# Substitutions in a nanobody against a Runella LytR/AlgR family response regulator transcription factor

Target sequence: MKVLPPPAWPLRADPSVPIHKIVYFEGASNYTILRFADGTKTVCSKTLKRFEECLPAEEFVRINKTYLIRRDYIQTHLSKSEILLQNGLRLKVARRRKV

Starting nanobody sequence: QVQLQESGGGLVQAGGSLRLSCAASGRTSSIDPYGWFRKAPGKEREFVAAIRTSDGSTYYADSVKGRFAFSRDNAKNTVYLQMNSLKPEDTAVYYCVARVVLFIIEGKKFYSDYWGQGTQVTVSS

Structure prediction before any mutation:
Amino acid sequence: MKVLPPPAWPLRADPSVPIHKIVYFEGASNYTILRFADGTKTVCSKTLKRFEECLPAEEFVRINKTYLIRRDYIQTHLSKSEILLQNGLRLKVARRRKV
Amino acid sequence: QVQLQESGGGLVQAGGSLRLSCAASGRTSSIDPYGWFRKAPGKEREFVAAIRTSDGSTYYADSVKGRFAFSRDNAKNTVYLQMNSLKPEDTAVYYCVARVVLFIIEGKKFYSDYWGQGTQVTVSS
């Protein structure tokens, strides 16, 4: 089942962001960096595990201890253990992870 | 995450009524709003109605205003779309949608929308 981008909802605006605007999460100890499609970032004190637990698995995948990636931001699988992101990053997939 | 199960669709003659139901399960406490969208053959998916869980306000597409009523049963995590005075133009697959706030960072709500499988409504002339 896909999580589709929202069609226009005629509700009053509040500050809100669809999660598909995030292209990946990068974890470091007690912090997580959120990277957005427009190239901006936000640093947050939540752990990468906390984001993994609340995000839809059909949209985001944890590939190793450091990275949680939007599935459609993966450009190609270079091998079973390595992926290429649309921004040119090459990332290793942990042996226990299936992407 | 959230699962939505629609029911109540069917075949009805023009002028008739149906009540659609959408039962939510899973992470339901963060849903705001619920919505109904519909997809007719040859048309793009269109908004039908929404209800805010925070204050119960409802919103309707102009094409259904006055004929459809959206309501919510908080205790059952279920929402309803009462459809009256149905027209052949209302024929579509109706989808329940729940917008789930997943986390909040610096006052911004990050959300995902979850969709049901759809229920067919057919209005014969």

The target site comprises a proline-rich loop bearing Trp9 and Leu11, the stretch from Asp14 to Pro18, and a hydrophobic surface including Ile19, Ile22, Phe25, Leu34, Phe36 and Phe51. Numbering is sequential along each chain, without an antibody scheme. All structures and effects on binding are computed, not measured. Each mutant is built on and compared with the reference, the best design so far, initially the starting nanobody.

1. Tyrosine stands in place of CDR3 Phe103, which contacts target Ile19, Ile22, Phe25, Phe51 and Cys54. The substitution seems to hurt predicted binding. The pose shifts, and the tyrosine meets target Ile19, Leu55 and Pro56, perhaps because its hydroxyl is poorly accommodated in the original hydrophobic setting.

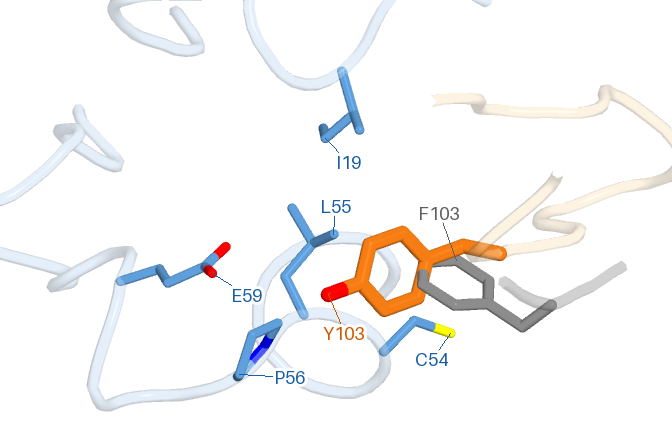
Tyrosine (orange) in place of Phe103 (gray, old binder overlaid on the new pose), with target Ile19, Leu55 and Pro56 (blue). Each close-up shows one of several predicted models, with close polar atoms joined by dashes; the description keeps to bonds found in a majority of the models.

2. Leucine stands in place of CDR3 Phe110, which rests against target Val17, Ile22 and Phe36. Predicted affinity worsens sharply. Leucine reaches target Ile19 but not Phe36, and binder Phe103 loses several partners, suggesting that the ring at 110 also supports neighbouring packing.

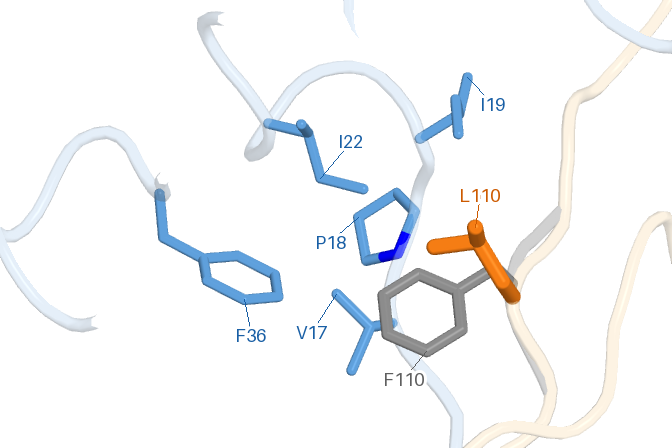
Leucine in place of Phe110, with target Val17, Ile19, Ile22 and Phe36.

3. Phenylalanine stands in place of CDR3 Tyr111, which lies along target Ser16 to Pro18 and forms backbone hydrogen bonds with Val17 and Ile19. The mutant is predicted to perform like the reference, which is retained. All these contacts persist, so the hydroxyl appears dispensable.

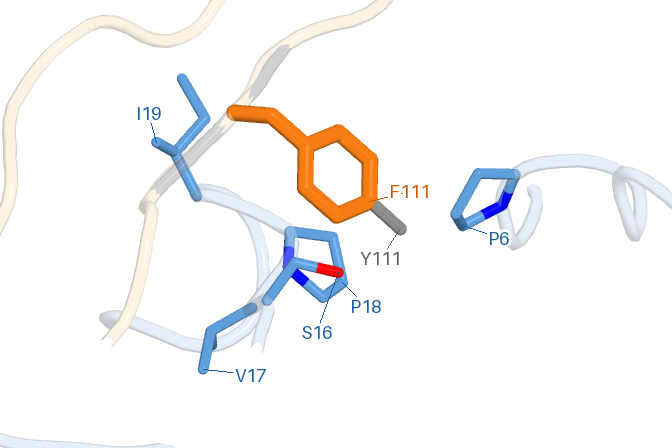
Phenylalanine in place of Tyr111, with target Ser16, Val17, Pro18 and Ile19.

4. This mutant has aspartate in place of Arg27 and tyrosine in place of Pro33 in CDR1, plus methionine in place of CDR3 Tyr114. Pro33 contacts target Trp9 and Leu11; Arg27 and Tyr114 only graze target Cys54 and Pro56, respectively. Together, the substitutions appear to favor predicted binding, and all three enter the reference. Only Tyr33 makes steady contact, possibly covering the proline's partners more fully, but its contribution is not isolated.

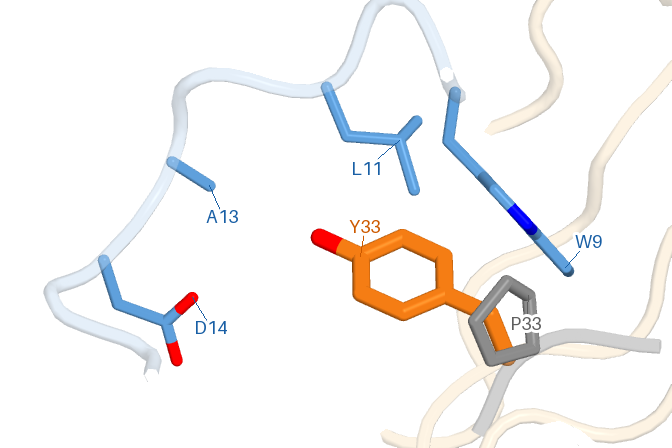
Tyrosine in place of Pro33, with target Trp9, Leu11 and Asp14.

5. The new reference receives tyrosine in place of Phe103, whose ring still contacts the target cluster around Phe25 and Phe51. According to the prediction, the binder becomes much worse at holding the target. The pose shifts as in mutant 1, and binder Ile105 leaves target Leu34 and Cys44, again suggesting that the hydroxyl does not fit.

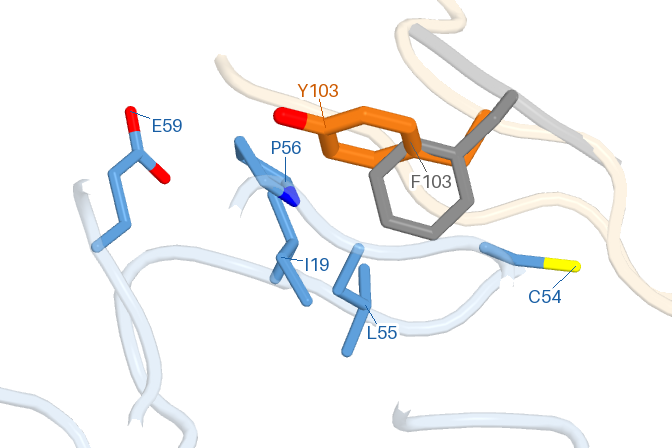
Tyrosine in place of Phe103, old binder overlaid on the new pose, with target Ile19, Leu55 and Pro56.

6. Arginine returns in place of Asp27 and proline in place of Tyr33, with leucine in place of CDR3 Lys108. Asp27 has no steady partner, Tyr33 contacts target Trp9 and Leu11, and Lys108 touches target Pro15. The combination makes for a much worse predicted binder. Leu108 adds target Val17, but binder Phe103 loses target Ile19 and Ile22. Undoing part of mutant 4 may contribute, although the leucine could also be responsible.

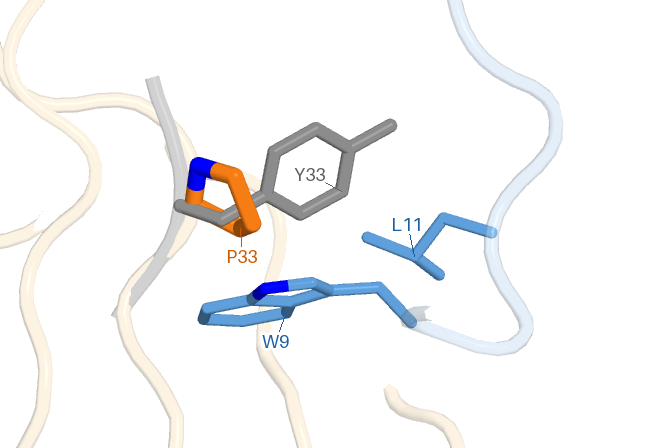
Proline in place of Tyr33, old binder overlaid on the new pose, with target Trp9 and Leu11.

7. Alanines stand in place of CDR2 Ser54 and CDR3 Arg99, with phenylalanine in place of Tyr111. Ser54 lacks steady contact, Arg99 touches target Trp9, and Tyr111 follows target Ser16 to Ile19. The set seems to hurt predicted binding greatly. Ala99 and Phe111 keep their partners, so the contacts offer little explanation. Since phenylalanine alone is neutral in mutant 3, the alanines are the likelier cause.

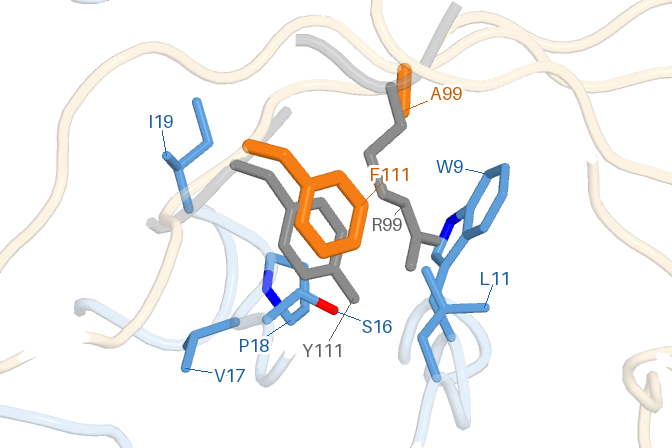
Phenylalanine in place of Tyr111 and alanine in place of Arg99, with target Trp9, Ser16 and Pro18.

8. Glutamate stands in place of CDR2 Ala50, tyrosine in place of CDR3 Lys109, and leucine in place of Tyr111. Ala50 touches target Trp9, Lys109 forms a salt bridge with target Asp14, and both CDR3 residues hydrogen-bond to the target backbone. Predicted affinity falls steeply. No reliable pose emerges, so a charge beside Trp9 and disturbed CDR3 pairing are only possible causes.

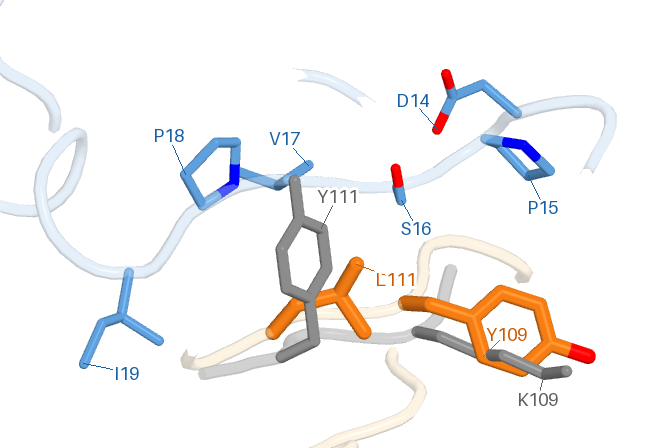
Tyrosine in place of Lys109 and leucine in place of Tyr111, with target Asp14 through Ile19.

9. Phenylalanine stands in place of Tyr33, which contacts target Trp9 and Leu11. Modelled performance is about level with the reference, which is kept. The ring retains Trp9 but loses Leu11, suggesting that neither that contact nor the hydroxyl is essential.

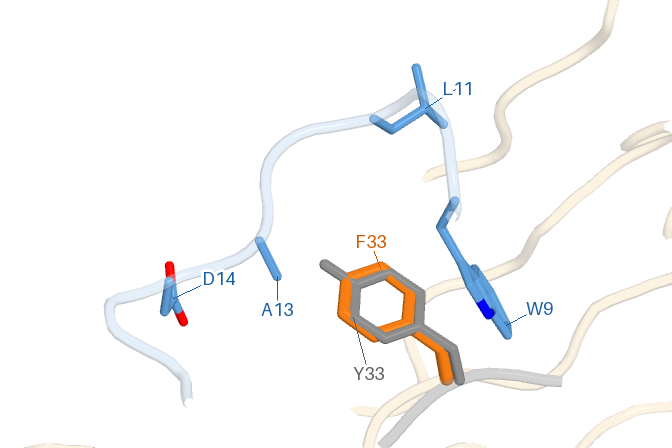
Phenylalanine in place of Tyr33, with target Trp9, Leu11 and Asp14.

10. Valine stands in place of Tyr33, phenylalanine in place of CDR3 Ile105, and isoleucine in place of Phe110. Their respective target partners are Trp9 and Leu11; Leu34, Cys44 and Phe51; and Val17, Ile22 and Phe36. Taken together, the substitutions appear to strongly disfavor predicted binding. Phe105 trades target Phe51 for Thr42, while Ile110 loses target Ile22 and Phe36. All three side chains remain hydrophobic, so shape probably matters.

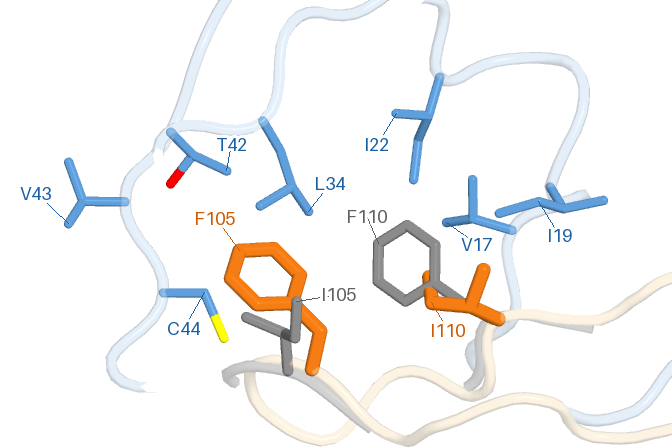
Phenylalanine in place of Ile105 and isoleucine in place of Phe110, with target Val17, Ile19, Leu34 and Cys44.

11. Serine stands in place of CDR3 Asp113, which touches and hydrogen-bonds to target Trp9. According to the prediction, the binder holds the target better, and this mutant becomes the reference. Serine keeps the hydrogen bond, while binder Arg99 gains a salt bridge to target Asp14 and a hydrogen bond to Ser16. Removing the negative charge may free the arginine to engage the target.

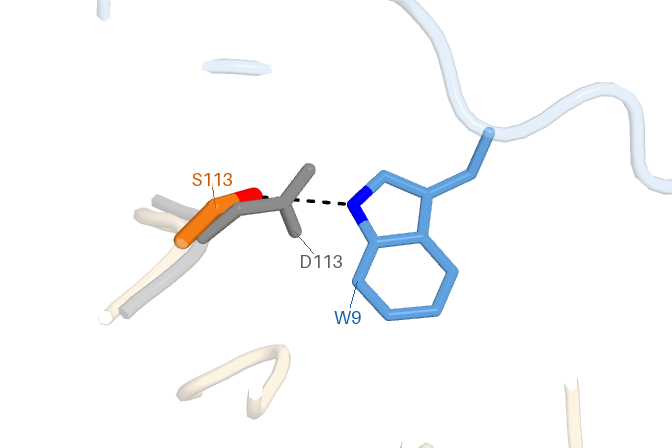
Serine in place of Asp113, with target Trp9.

12. Aspartates stand in place of CDR1 Tyr33 and Gly35, with leucine in place of Ile105. Tyr33 contacts target Trp9 and Leu11, Gly35 grazes Trp9, and Ile105 meets target Leu34, Cys44 and Phe51. The set makes for a far worse predicted binder. Asp33 gains a salt bridge to target Arg12, but the pose shifts, Leu105 loses Phe51, and framework contacts with target Pro7, Trp9 and Pro10 disappear. Two carboxylates may suit this largely nonpolar stretch poorly.

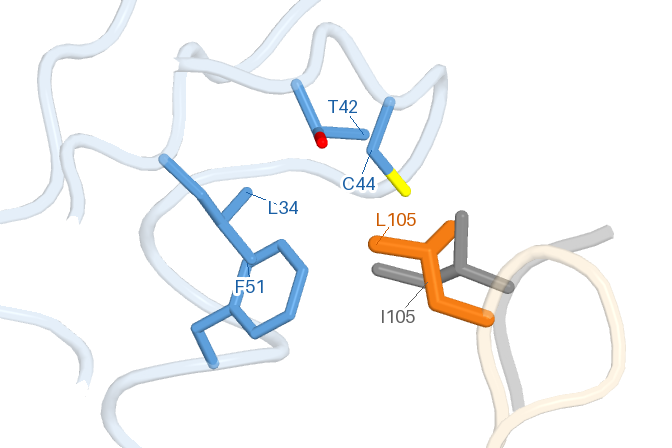
Leucine in place of Ile105, with target Leu34, Thr42, Cys44 and Phe51.

13. Arginines stand in place of Gly35 and CDR3 Ser112, with valine in place of CDR3 Ile104. Ser112 rests against target Ile19, while Gly35 and Ile104 brush target Trp9 and Lys46, respectively. The combination seems to hurt predicted binding severely. The pose is too uncertain to assign contacts; bulky, charged side chains may crowd positions formerly held by small ones.

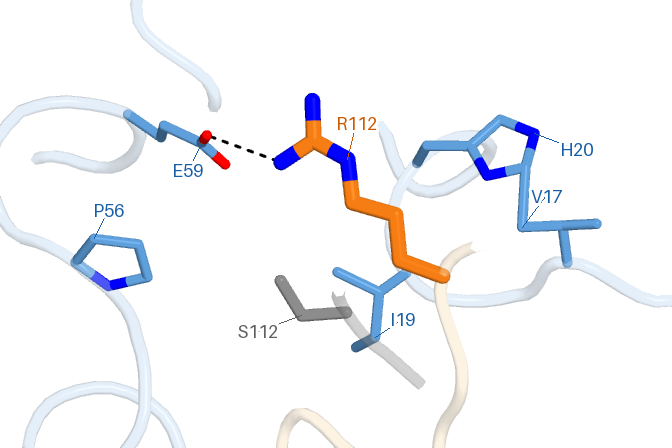
Arginine in place of Ser112, with target Ile19, His20 and Glu59.

14. The current reference receives leucine in place of Phe110, which still contacts target Val17, Ile22 and Phe36. Computed affinity worsens greatly. Leucine touches only target Ile19 and Ile22, and binder Phe103 and Ile105 also lose partners. As in mutant 2, the smaller side chain apparently cannot replace the ring.

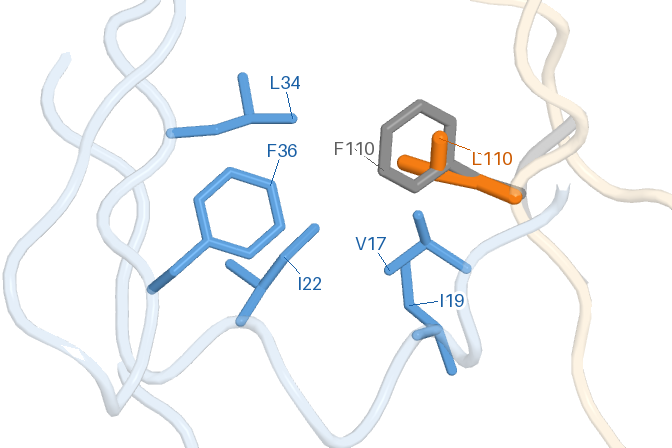
Leucine in place of Phe110, with target Ile19, Ile22, Leu34 and Phe36.

15. Leucine stands in place of Phe103, which now contacts target Ile19, Phe25, Phe51, Cys54 and Leu55. The mutant is predicted to underperform the reference. Leucine retains only Phe51 and Cys54. With the tyrosine results, this suggests that the site needs both the reach of a ring and a nonpolar tip.

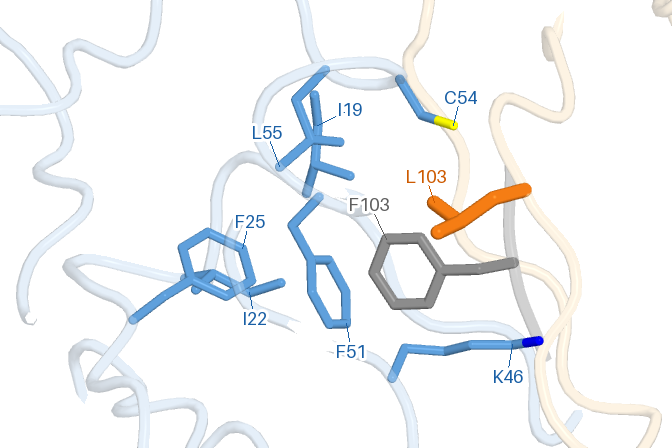
Leucine in place of Phe103, with target Ile19, Phe25, Phe51 and Cys54.

16. Arginine stands in place of Tyr111, which lies against target Trp9, Ser16, Val17 and Pro18. On its own, the substitution appears to strongly disfavor predicted binding. Arginine keeps the backbone bonds and adds a salt bridge to target Asp14 and a hydrogen bond to Ser16, but loses packing against Trp9 and Val17. The polar gains seemingly cannot compensate for the missing ring.

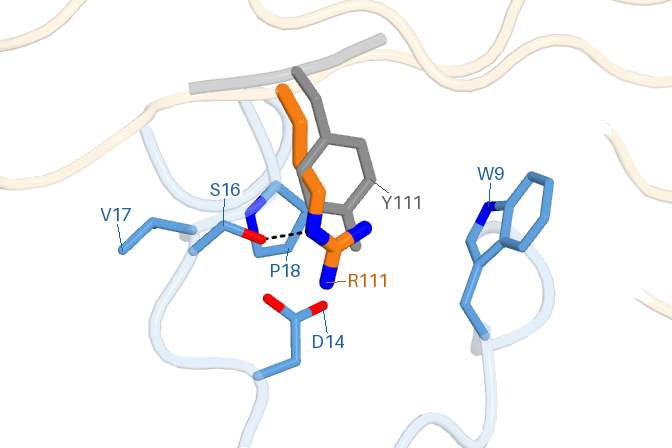
Arginine in place of Tyr111, with target Trp9, Asp14, Ser16 and Val17.

The best design is mutant 11, which carries Asp27, Tyr33, Ser113 and Met114. It is predicted to bind far better than the starting nanobody, with a confidently modelled interface.

Final sequence: QVQLQESGGGLVQAGGSLRLSCAASGDTSSIDYYGWFRKAPGKEREFVAAIRTSDGSTYYADSVKGRFAFSRDNAKNTVYLQMNSLKPEDTAVYYCVARVVLFIIEGKKFYSSMWGQGTQVTVSS

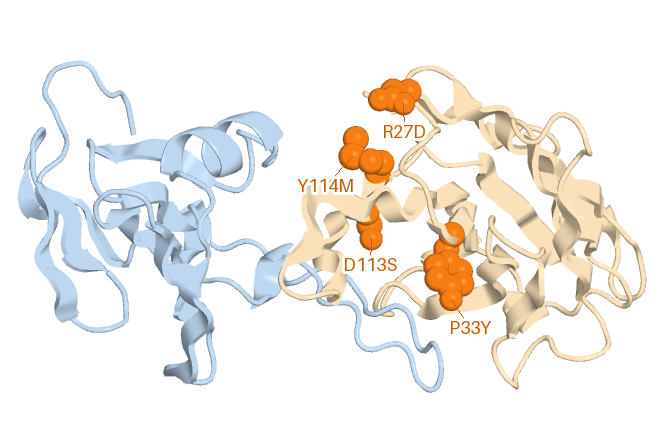
The final complex, with the target pale blue, the binder pale orange and side chains differing from the start as orange spheres.

The predictions favor a binder whose CDR3 fits the target's hydrophobic surface with phenylalanines at 103 and 110, accompanied by Ile105, which is varied only in combination. They favor tyrosine or phenylalanine at 111, where the backbone pairs with target Val17 and Ile19. Around target Trp9, either ring serves at binder position 33, and serine is preferred to aspartate at 113, with Arg99 reaching target Asp14. Substitutions to avoid are tyrosine or leucine at 103, leucine at 110 and arginine at 111. Less certainly, because the evidence comes from combined substitutions, binder positions 35, 50 and 112 are best kept small and uncharged.